# Nanobody design review: a phage associated protein from Pseudomonadota

Target, phage associated protein: MQVLLGEDFKRALKNYPKEDRRKIAEFIAHVQQNGLSGLPGRNKSSDNVPADDPQWLEKVRFAQRHNLWHYHIGIPKYNGGRYGDLTSAYILHYTLCDGFIKIIGFDRHPPFILPDIPK

Starting nanobody, numbered sequentially along its chain: EVQLVESGGGVVQPGGSLRLSCAASGFQHSQHNKYWYRQAAGIERELIARIQSIPEPAYVDSVKGRFTISRDNSENTMYLQMNSLRAEDTGLYYCAAPATMDWYVWAAYYWGQGTLVTVSS

Predicted complex (target, then binder):
Amino acid sequence: MQVLLGEDFKRALKNYPKEDRRKIAEFIAHVQQNGLSGLPGRNKSSDNVPADDPQWLEKVRFAQRHNLWHYHIGIPKYNGGRYGDLTSAYILHYTLCDGFIKIIGFDRHPPFILPDIPK
Amino acid sequence: EVQLVESGGGVVQPGGSLRLSCAASGFQHSQHNKYWYRQAAGIERELIARIQSIPEPAYVDSVKGRFTISRDNSENTMYLQMNSLRAEDTGLYYCAAPATMDWYVWAAYYWGQGTLVTVSS
């Protein structure tokens, strides 16, 4: 599966700690070789907006319109769970497209905050 | 193979009721967020209701208090109870669920083929 980097994410990546860049590179290599199968971390549609969020409808529509997903990348470490559903303090935001993903963000989770979509 | 199949559509007079069903195969309804959408002729498909893995329903304002989304995990089926139907509720009704990341992912959402609801006098 092809992996693209959003321009803002690509720029920010240069400033991340070396260990974080290594883990992100491992994720990219995994997706290129295996797609989204066999990943250790939780990987879900970002349409999982809390039901008590007063903007839940707008946020769900946004996530669905842009095929927005997020992946628990194991940064700084995995905090527990079972393989395929491990959680971490940091996640990658990406858009899921036909034959590729586009990585667009790297943020703490929680809080539940949707990234801006480049361009 | 993941499939969603809607049923229960039909012709009803204003103020009437219908109950739509969404039968799932290849996954369990309890494991995923589920959605009902509707599409009137010449209009984009619109989200009208969501039920989450913990059954905490949410509705758009136009259907709040009239429509109820529910789930029966023993039959692997989701429902939409539609009461006090209006002419503007006429349209093709779809159920939808996001793809799980446990396997091959080549589509963001699974969709049914839809069931038609016509509200006319």

All structures and outcomes here are computational predictions, not measurements.

## Trial 1: Ala58→Ile + Pro98→Ser

The template, meaning the best design so far, is initially the starting nanobody. Its CDR2 Ala58 rests against target Trp56, while CDR3 Pro98 grazes target Ser45 and Asp47.

The variant underperforms in silico and is dropped. No reliable binding pose emerges. Isoleucine may crowd the tryptophan, but either mutation could be responsible.

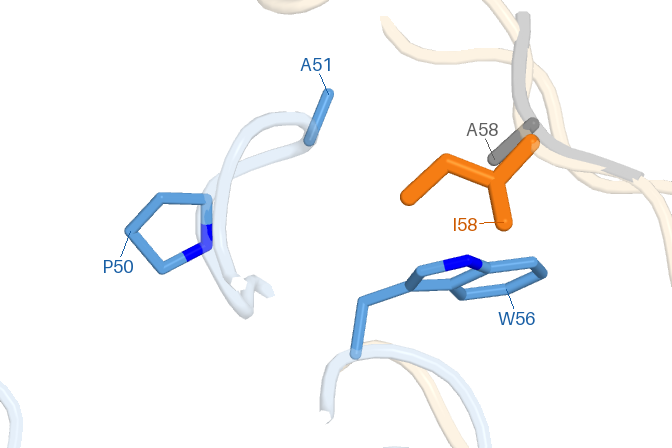
Ala58→Ile overlaid on the template's pose, with the old side chain gray, the new one orange, and target Pro50, Ala51 and Trp56 blue. Each close-up shows one of several predicted models, with close polar atoms joined by dashes; only those that persist from model to model count as bonds in the text.

## Trial 2: Gln52→Arg + Tyr109→Ser

Gln52 in CDR2 brushes target Asn48, Val49 and Ala51. Tyr109 in CDR3 hydrogen-bonds to target Ser45, Asp47 and Gln64.

In silico, this pair underperforms the template and is set aside. The binder cannot be placed with confidence, possibly because serine is too short to reach the tyrosine's partners.

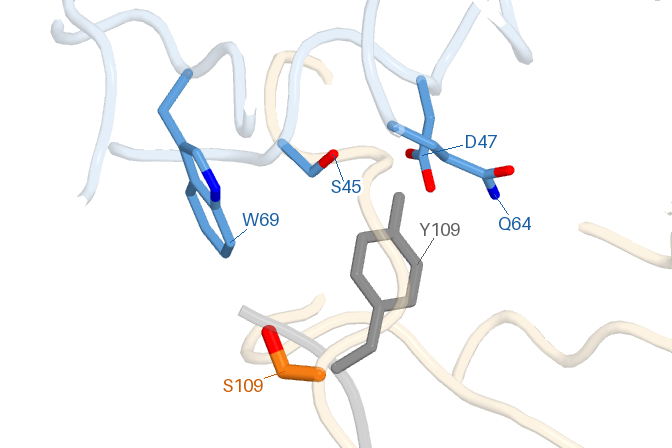
Tyr109→Ser overlaid on the template's pose, with target Ser45, Asp47, Gln64 and Trp69.

## Trial 3: Gln52→Arg

This time Gln52, with its light contacts to target Asn48, Val49 and Ala51, changes alone.

The mutation outperforms the template in silico and is carried forward. Arg52 hydrogen-bonds to target Asn48 and lies against Pro50. Binder Asn33 also gains a hydrogen bond to target Asn48, and binder Glu56 to the target's Ala51 backbone. Arginine's reach and donor groups probably seat this loop better, which points to Tyr109→Ser as the liability in trial 2.

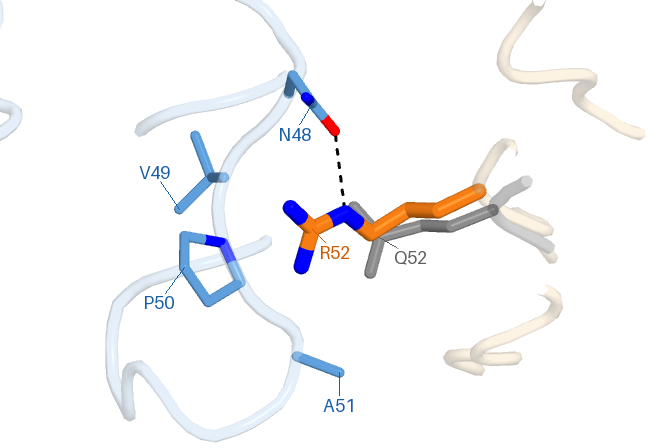
Gln52→Arg beside target Asn48, Val49, Pro50 and Ala51.

## Trial 4: Met101→Gln + Tyr109→Asp

Binder Met101 covers a patch formed by target Leu36, Asn43 and Trp69. Tyr109 hydrogen-bonds to target Ser45 and Asp47 and leans on Gln64.

The pair underperforms heavily in silico, so the template stands. No dependable pose is found. Glutamine may be too polar for the largely hydrophobic patch, and aspartate may repel target Asp47.

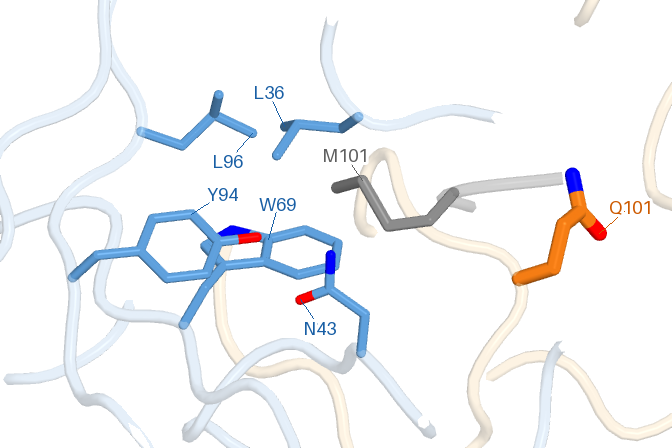
Met101→Gln overlaid on the template's pose, near target Leu36, Asn43 and Trp69.

## Trial 5: Met101→Gln + Ala108→Pro

Met101, still on target Leu36, Asn43 and Trp69, now changes alongside Ala108, which contacts target Asn67.

This variant also underperforms by a wide margin in silico and is discarded. Its placement is uncertain. The shared loss of methionine suggests that the patch needs hydrophobic cover, although proline could separately distort CDR3.

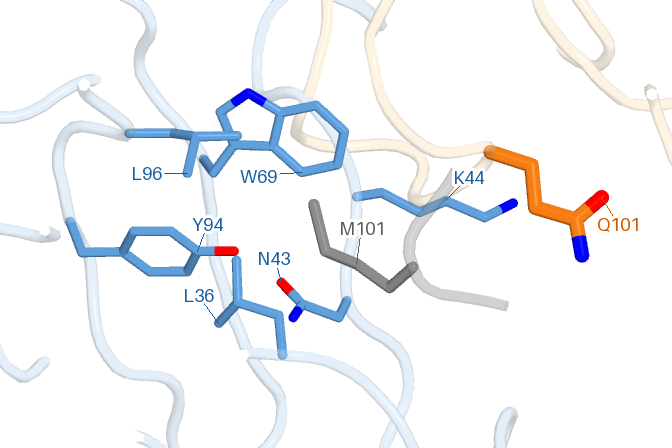
Met101→Gln overlaid on the template's pose, near target Leu36, Asn43, Lys44 and Trp69.

## Trial 6: Pro98→Arg + Asp102→Ile

In CDR3, Pro98 only skims target Ser45, Asp47 and Trp69, and Asp102 has no consistent partner.

Together the mutations outperform the template in silico, and both are kept. Arg98 forms a salt bridge with target Asp47. Ile102 settles on target Leu36, Asn43 and Trp69, with a backbone-to-backbone hydrogen bond to Asn43.

The pose shifts: binder Thr100 pairs its backbone with target Ser45, and Met101 moves against target Lys44. Binder Tyr35 and Leu47 give up some packing. Charge pairing, hydrophobic cover and backbone bonding plausibly outweigh that loss, though neither mutation can be credited alone.

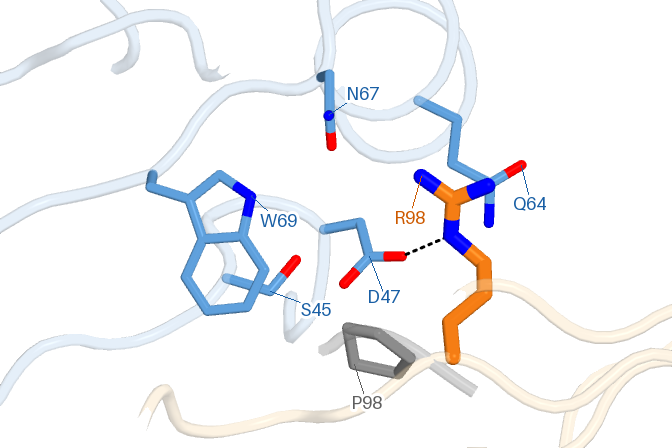
Pro98→Arg among target Ser45, Asp47, Gln64, Asn67 and Trp69.

## Trial 7: Arg52→Tyr + Val105→His

Arg52 engages target Asn48 and Pro50, whereas binder Val105 makes no lasting contact.

The result underperforms markedly in silico and is not kept. Tyr52 hydrogen-bonds to the target backbone at Asp47 and Val49 and packs against Asn48 and Val49. However, the hydrogen bonds from binder Asn33 and Glu56 that arrived with arginine vanish. That network may matter more than the replacement bonds, although His105 could also contribute.

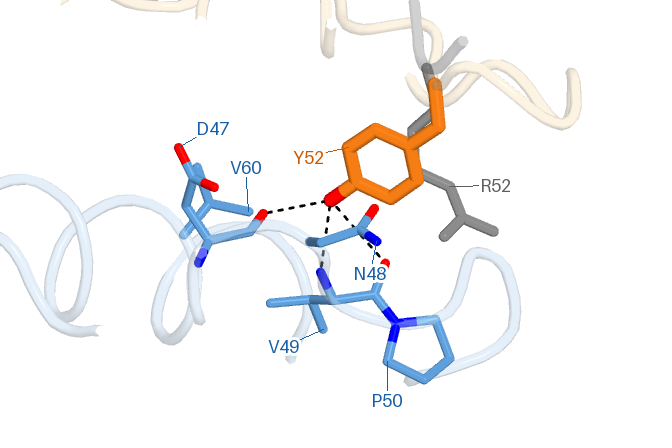
Arg52→Tyr beside target Asp47, Asn48, Val49 and Pro50.

## Trial 8: Ala58→Met + Thr100→Met

Ala58 sits on target Trp56. Thr100 shares a backbone hydrogen bond with target Ser45 and touches Asn48.

In silico the double methionine greatly underperforms, leaving the template unchanged. Met58 reaches target Ala51 as well as Trp56, but binder Glu56 loses its bond to Ala51. Met100 makes only glancing contacts, without the backbone bond. Extra bulk at either position may disturb the close approach these bonds require.

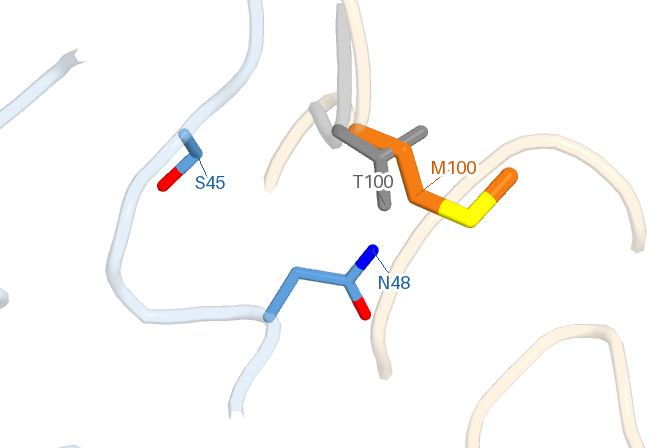
Thr100→Met next to target Ser45 and Asn48.

## Trial 9: Thr100→Val + Met101→Gln

Thr100 pairs with the backbone of target Ser45 and contacts Asn48, while Met101 lies along target Lys44.

This combination outperforms in silico and becomes the template. Val100, similar in shape to threonine, preserves the backbone bond. Gln101 stays against target Lys44 and adds a hydrogen bond to target Asp85. The mutations are not separated, but glutamine is probably acceptable now, unlike in trials 4 and 5, because binder Ile102 has taken over the hydrophobic patch.

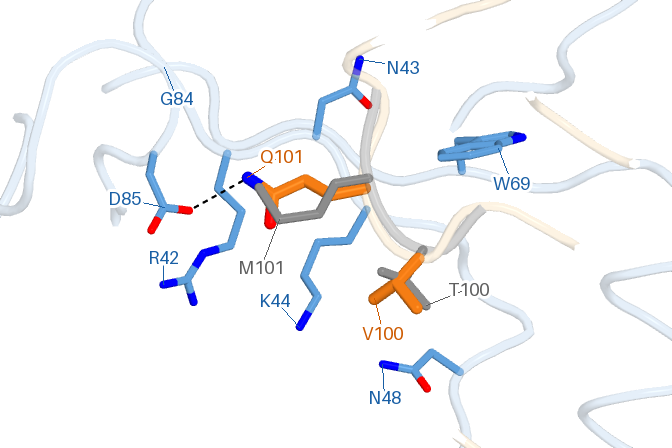
Thr100→Val + Met101→Gln near target Asn43, Lys44, Asn48 and Asp85.

## Trial 10: Ala58→Val + Ala99→Phe

Binder Ala58 contacts target Trp56, and Ala99 lies just within reach of target Ser45 and Trp69.

The variant underperforms substantially in silico and is dropped. Phe99 gains no firmer contact, while Val58 adds packing against target Ala51. Hydrogen bonds appear elsewhere, but in CDR2, Arg50 and Arg52 lose their packing and Glu56 its bond to target Ala51. Crowding at position 58 is a plausible cause, though phenylalanine may share the blame.

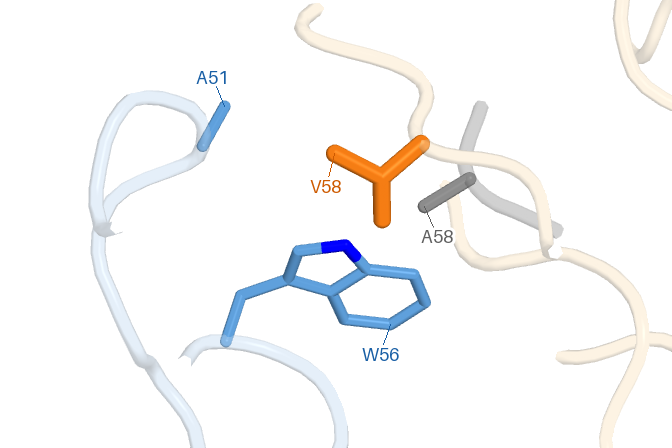
Ala58→Val beside target Ala51 and Trp56.

## Trial 11: Ala99→Leu + Trp103→Ile

Ala99 makes only faint contact with target Ser45 and Trp69. Binder Trp103 rests on target Gly84.

The pair outperforms the template in silico, and both mutations go forward. Leu99 packs against target Trp69, whereas Ile103 merely grazes Gly84. A flexible aliphatic side chain meeting the indole ring could explain the gain, but removing the bulky binder tryptophan may also help.

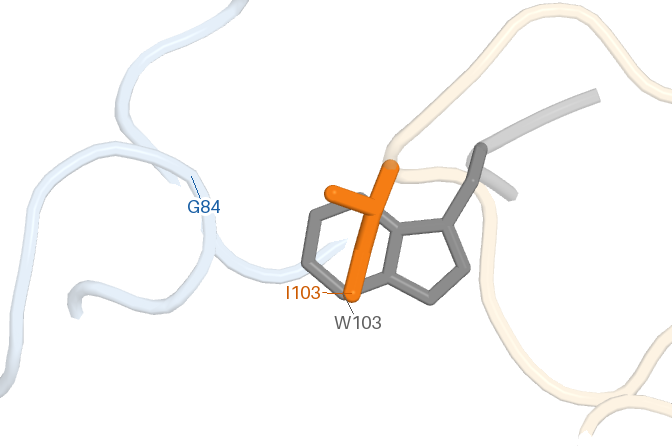
Trp103→Ile next to target Gly84.

## Trial 12: Tyr104→Ser + Val105→Asn

Binder Tyr104 has no persistent target contact, and Val105 only brushes target Ser37.

In silico, the variant underperforms severely and is rejected. Neither new residue engages the target, so their own contacts explain little. Elsewhere, Gln101 loses its packing with target Lys44, and Tyr109 its contacts with target Asn67 and Trp69. The original residues may support the shape of CDR3.

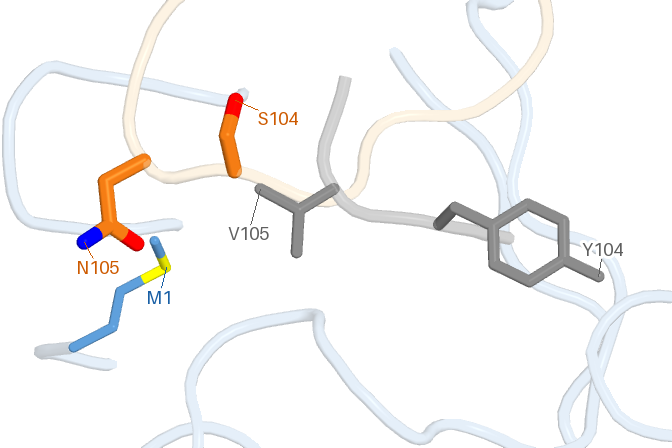
Tyr104→Ser + Val105→Asn with target Met1, the template overlaid on the variant's pose.

## Trial 13: Tyr35→Asp + Arg52→Val

Tyr35 in CDR1 hydrogen-bonds to target Asp47. Arg52 bonds to target Asn48 and lies against Pro50.

These mutations strongly underperform in silico, and neither is retained. The prediction settles on no trustworthy pose. Aspartate probably brings like charges together at target Asp47, while valine lacks arginine's reach and donor groups.

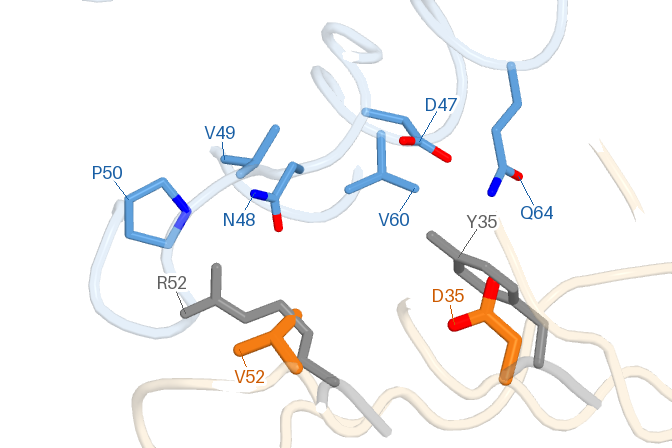
Tyr35→Asp + Arg52→Val near target Asp47, Asn48, Val49 and Pro50.

## Trial 14: Pro57→Ala + Tyr109→Asp

Binder Pro57 has no regular partner, while Tyr109 now leans on target Asn67 and hydrogen-bonds to Trp69.

The variant roughly matches the template in silico, and the template stays. Neither new residue holds a target contact. Binder Arg98 trades its salt bridge with target Asp47 and its bond to Asn67 for a bond to Gln64. Tyr109 seems less important than before the pose shifted, although compensation by Ala57 cannot be excluded.

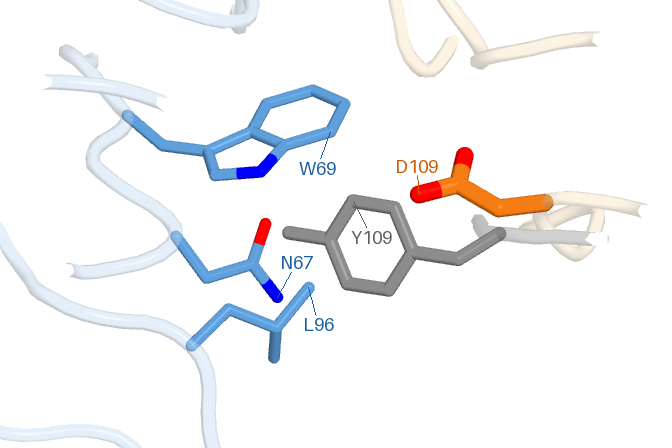
Tyr109→Asp beside target Asn67, Trp69 and Leu96.

## Trial 15: Ile102→Leu

Ile102 covers target Leu36, Asn43 and Trp69 and pairs with the Asn43 backbone.

Leucine underperforms by a large margin in silico, so isoleucine remains. Leu102 keeps no stable target contact, and binder Tyr109 also disengages from target Asn67 and Trp69. Since these isomers are similarly hydrophobic, the difference probably lies in their shape or preferred backbone conformation.

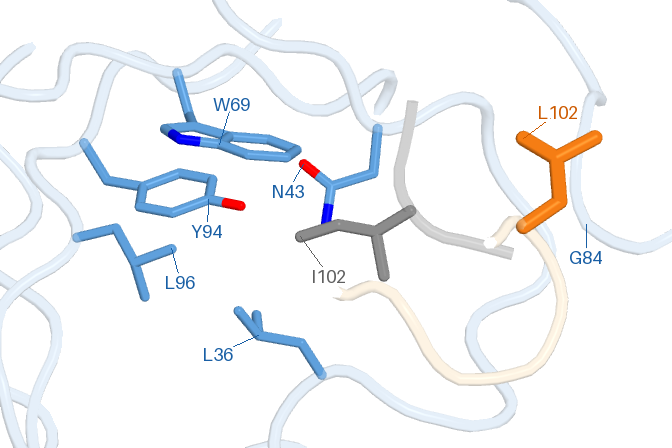
Ile102→Leu among target Leu36, Asn43, Trp69, Tyr94 and Leu96.

## Trial 16: Arg98→Thr

Arg98 forms the salt bridge to target Asp47, lies along Gln64 and hydrogen-bonds to Asn67.

In silico, threonine underperforms sharply and is not adopted. It still touches and hydrogen-bonds to target Asp47, but binder Leu99 and Val100 lose their packing against target Trp69 and Asn48, respectively. A short, neutral side chain apparently cannot replace arginine's charge and span.

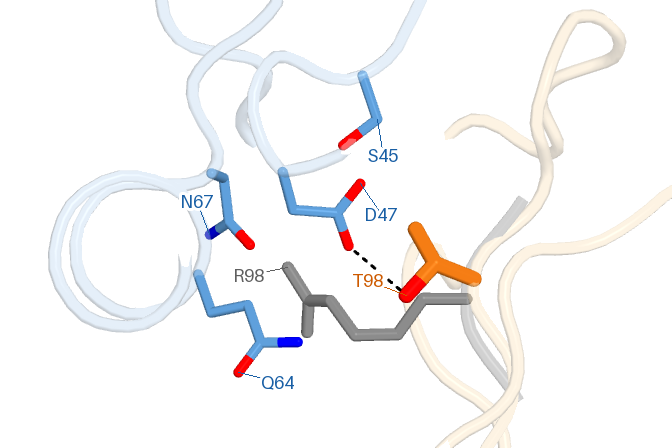
Arg98→Thr with target Ser45, Asp47, Gln64 and Asn67.

## Trial 17: Arg52→Glu

This mutation reverses the charge of Arg52, the partner of target Asn48 and Pro50.

It greatly underperforms the template in silico and is discarded. No convincing pose remains. Glutamate cannot donate hydrogen bonds as arginine does, and nearby target Asp47 may repel it.

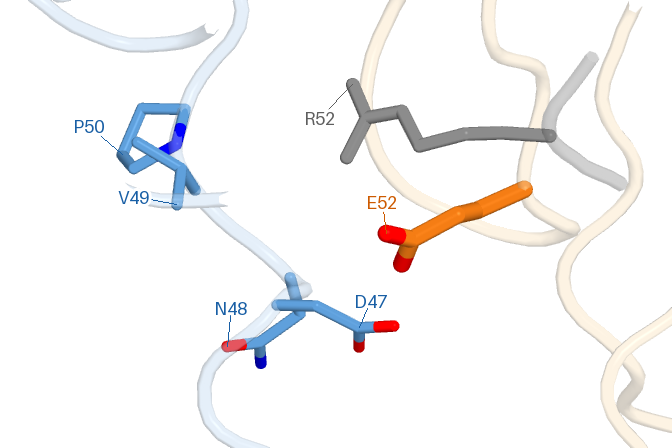
Arg52→Glu beside target Asp47, Asn48, Val49 and Pro50.

## Trial 18: Ala58→Met + Ile102→Phe

Ala58 meets target Trp56, and Ile102 occupies the patch at target Leu36, Asn43 and Trp69.

The pair underperforms heavily in silico, and the template is retained. Phe102 keeps isoleucine's contacts, including the backbone bond. Met58 adds contact with target Ala51, but Glu56 again loses its bond to that residue, and Arg52 leaves target Pro50. The resemblance to trials 8 and 10 suggests crowding at position 58, without clearing phenylalanine.

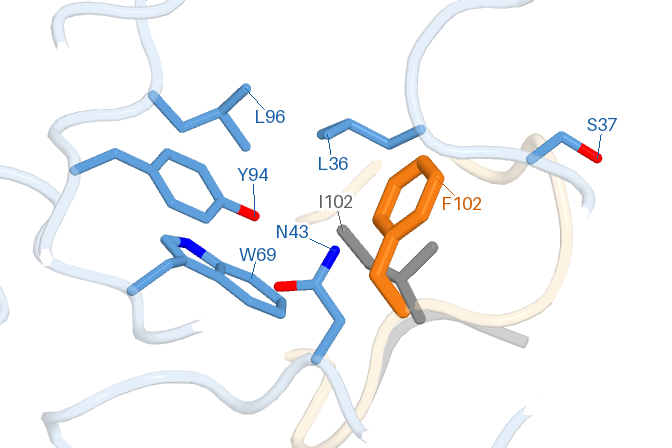
Ile102→Phe among target Leu36, Ser37, Asn43 and Trp69.

## The final design

The best design is the template from trial 11, carrying Gln52→Arg + Pro98→Arg + Ala99→Leu + Thr100→Val + Met101→Gln + Asp102→Ile + Trp103→Ile. It far outperforms the starting nanobody in silico, and its interface is predicted with confidence.

Final sequence: EVQLVESGGGVVQPGGSLRLSCAASGFQHSQHNKYWYRQAAGIERELIARIRSIPEPAYVDSVKGRFTISRDNSENTMYLQMNSLRAEDTGLYYCAARLVQIIYVWAAYYWGQGTLVTVSS

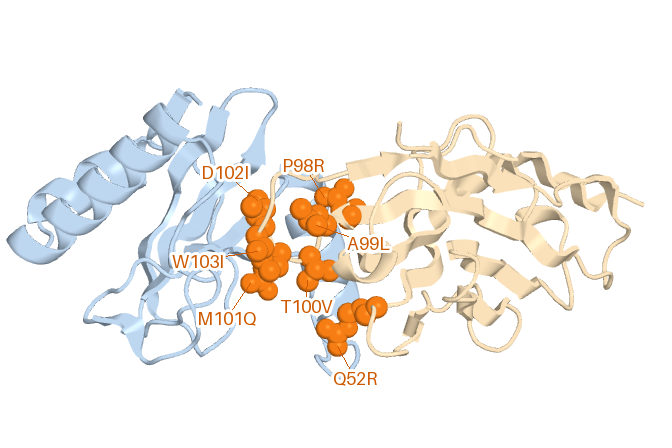
The final complex, with the target pale blue, the binder pale orange, and side chains that differ from the start as orange spheres.

## What this target wants from a binder

The predictions favor arginine at binder position 52, against target Asn48 and Pro50, and at 98, paired with target Asp47. They favor isoleucine at 102, over target Leu36, Asn43 and Trp69. Single mutations support each choice.

Paired mutations suggest leucine at 99 against target Trp69, a compact residue at 100 that preserves backbone pairing with target Ser45, and glutamine at 101 reaching target Asp85, provided Ile102 covers the hydrophobic patch. Around this core, binder Asn33, Tyr35, Tyr37, Arg50 and Glu56 supply hydrogen bonds, while the small Ala58 fits against target Trp56.

The predictions argue against acidic residues at binder position 52 and possibly 35, a short neutral residue at 98, and leucine at 102. On evidence from pairs alone, they also discourage enlarging Ala58 or replacing Tyr104 and Val105 together with small polar residues. Across these trials, added contacts tend to be favored when the existing CDR2 hydrogen bonds and CDR3 backbone pairing survive.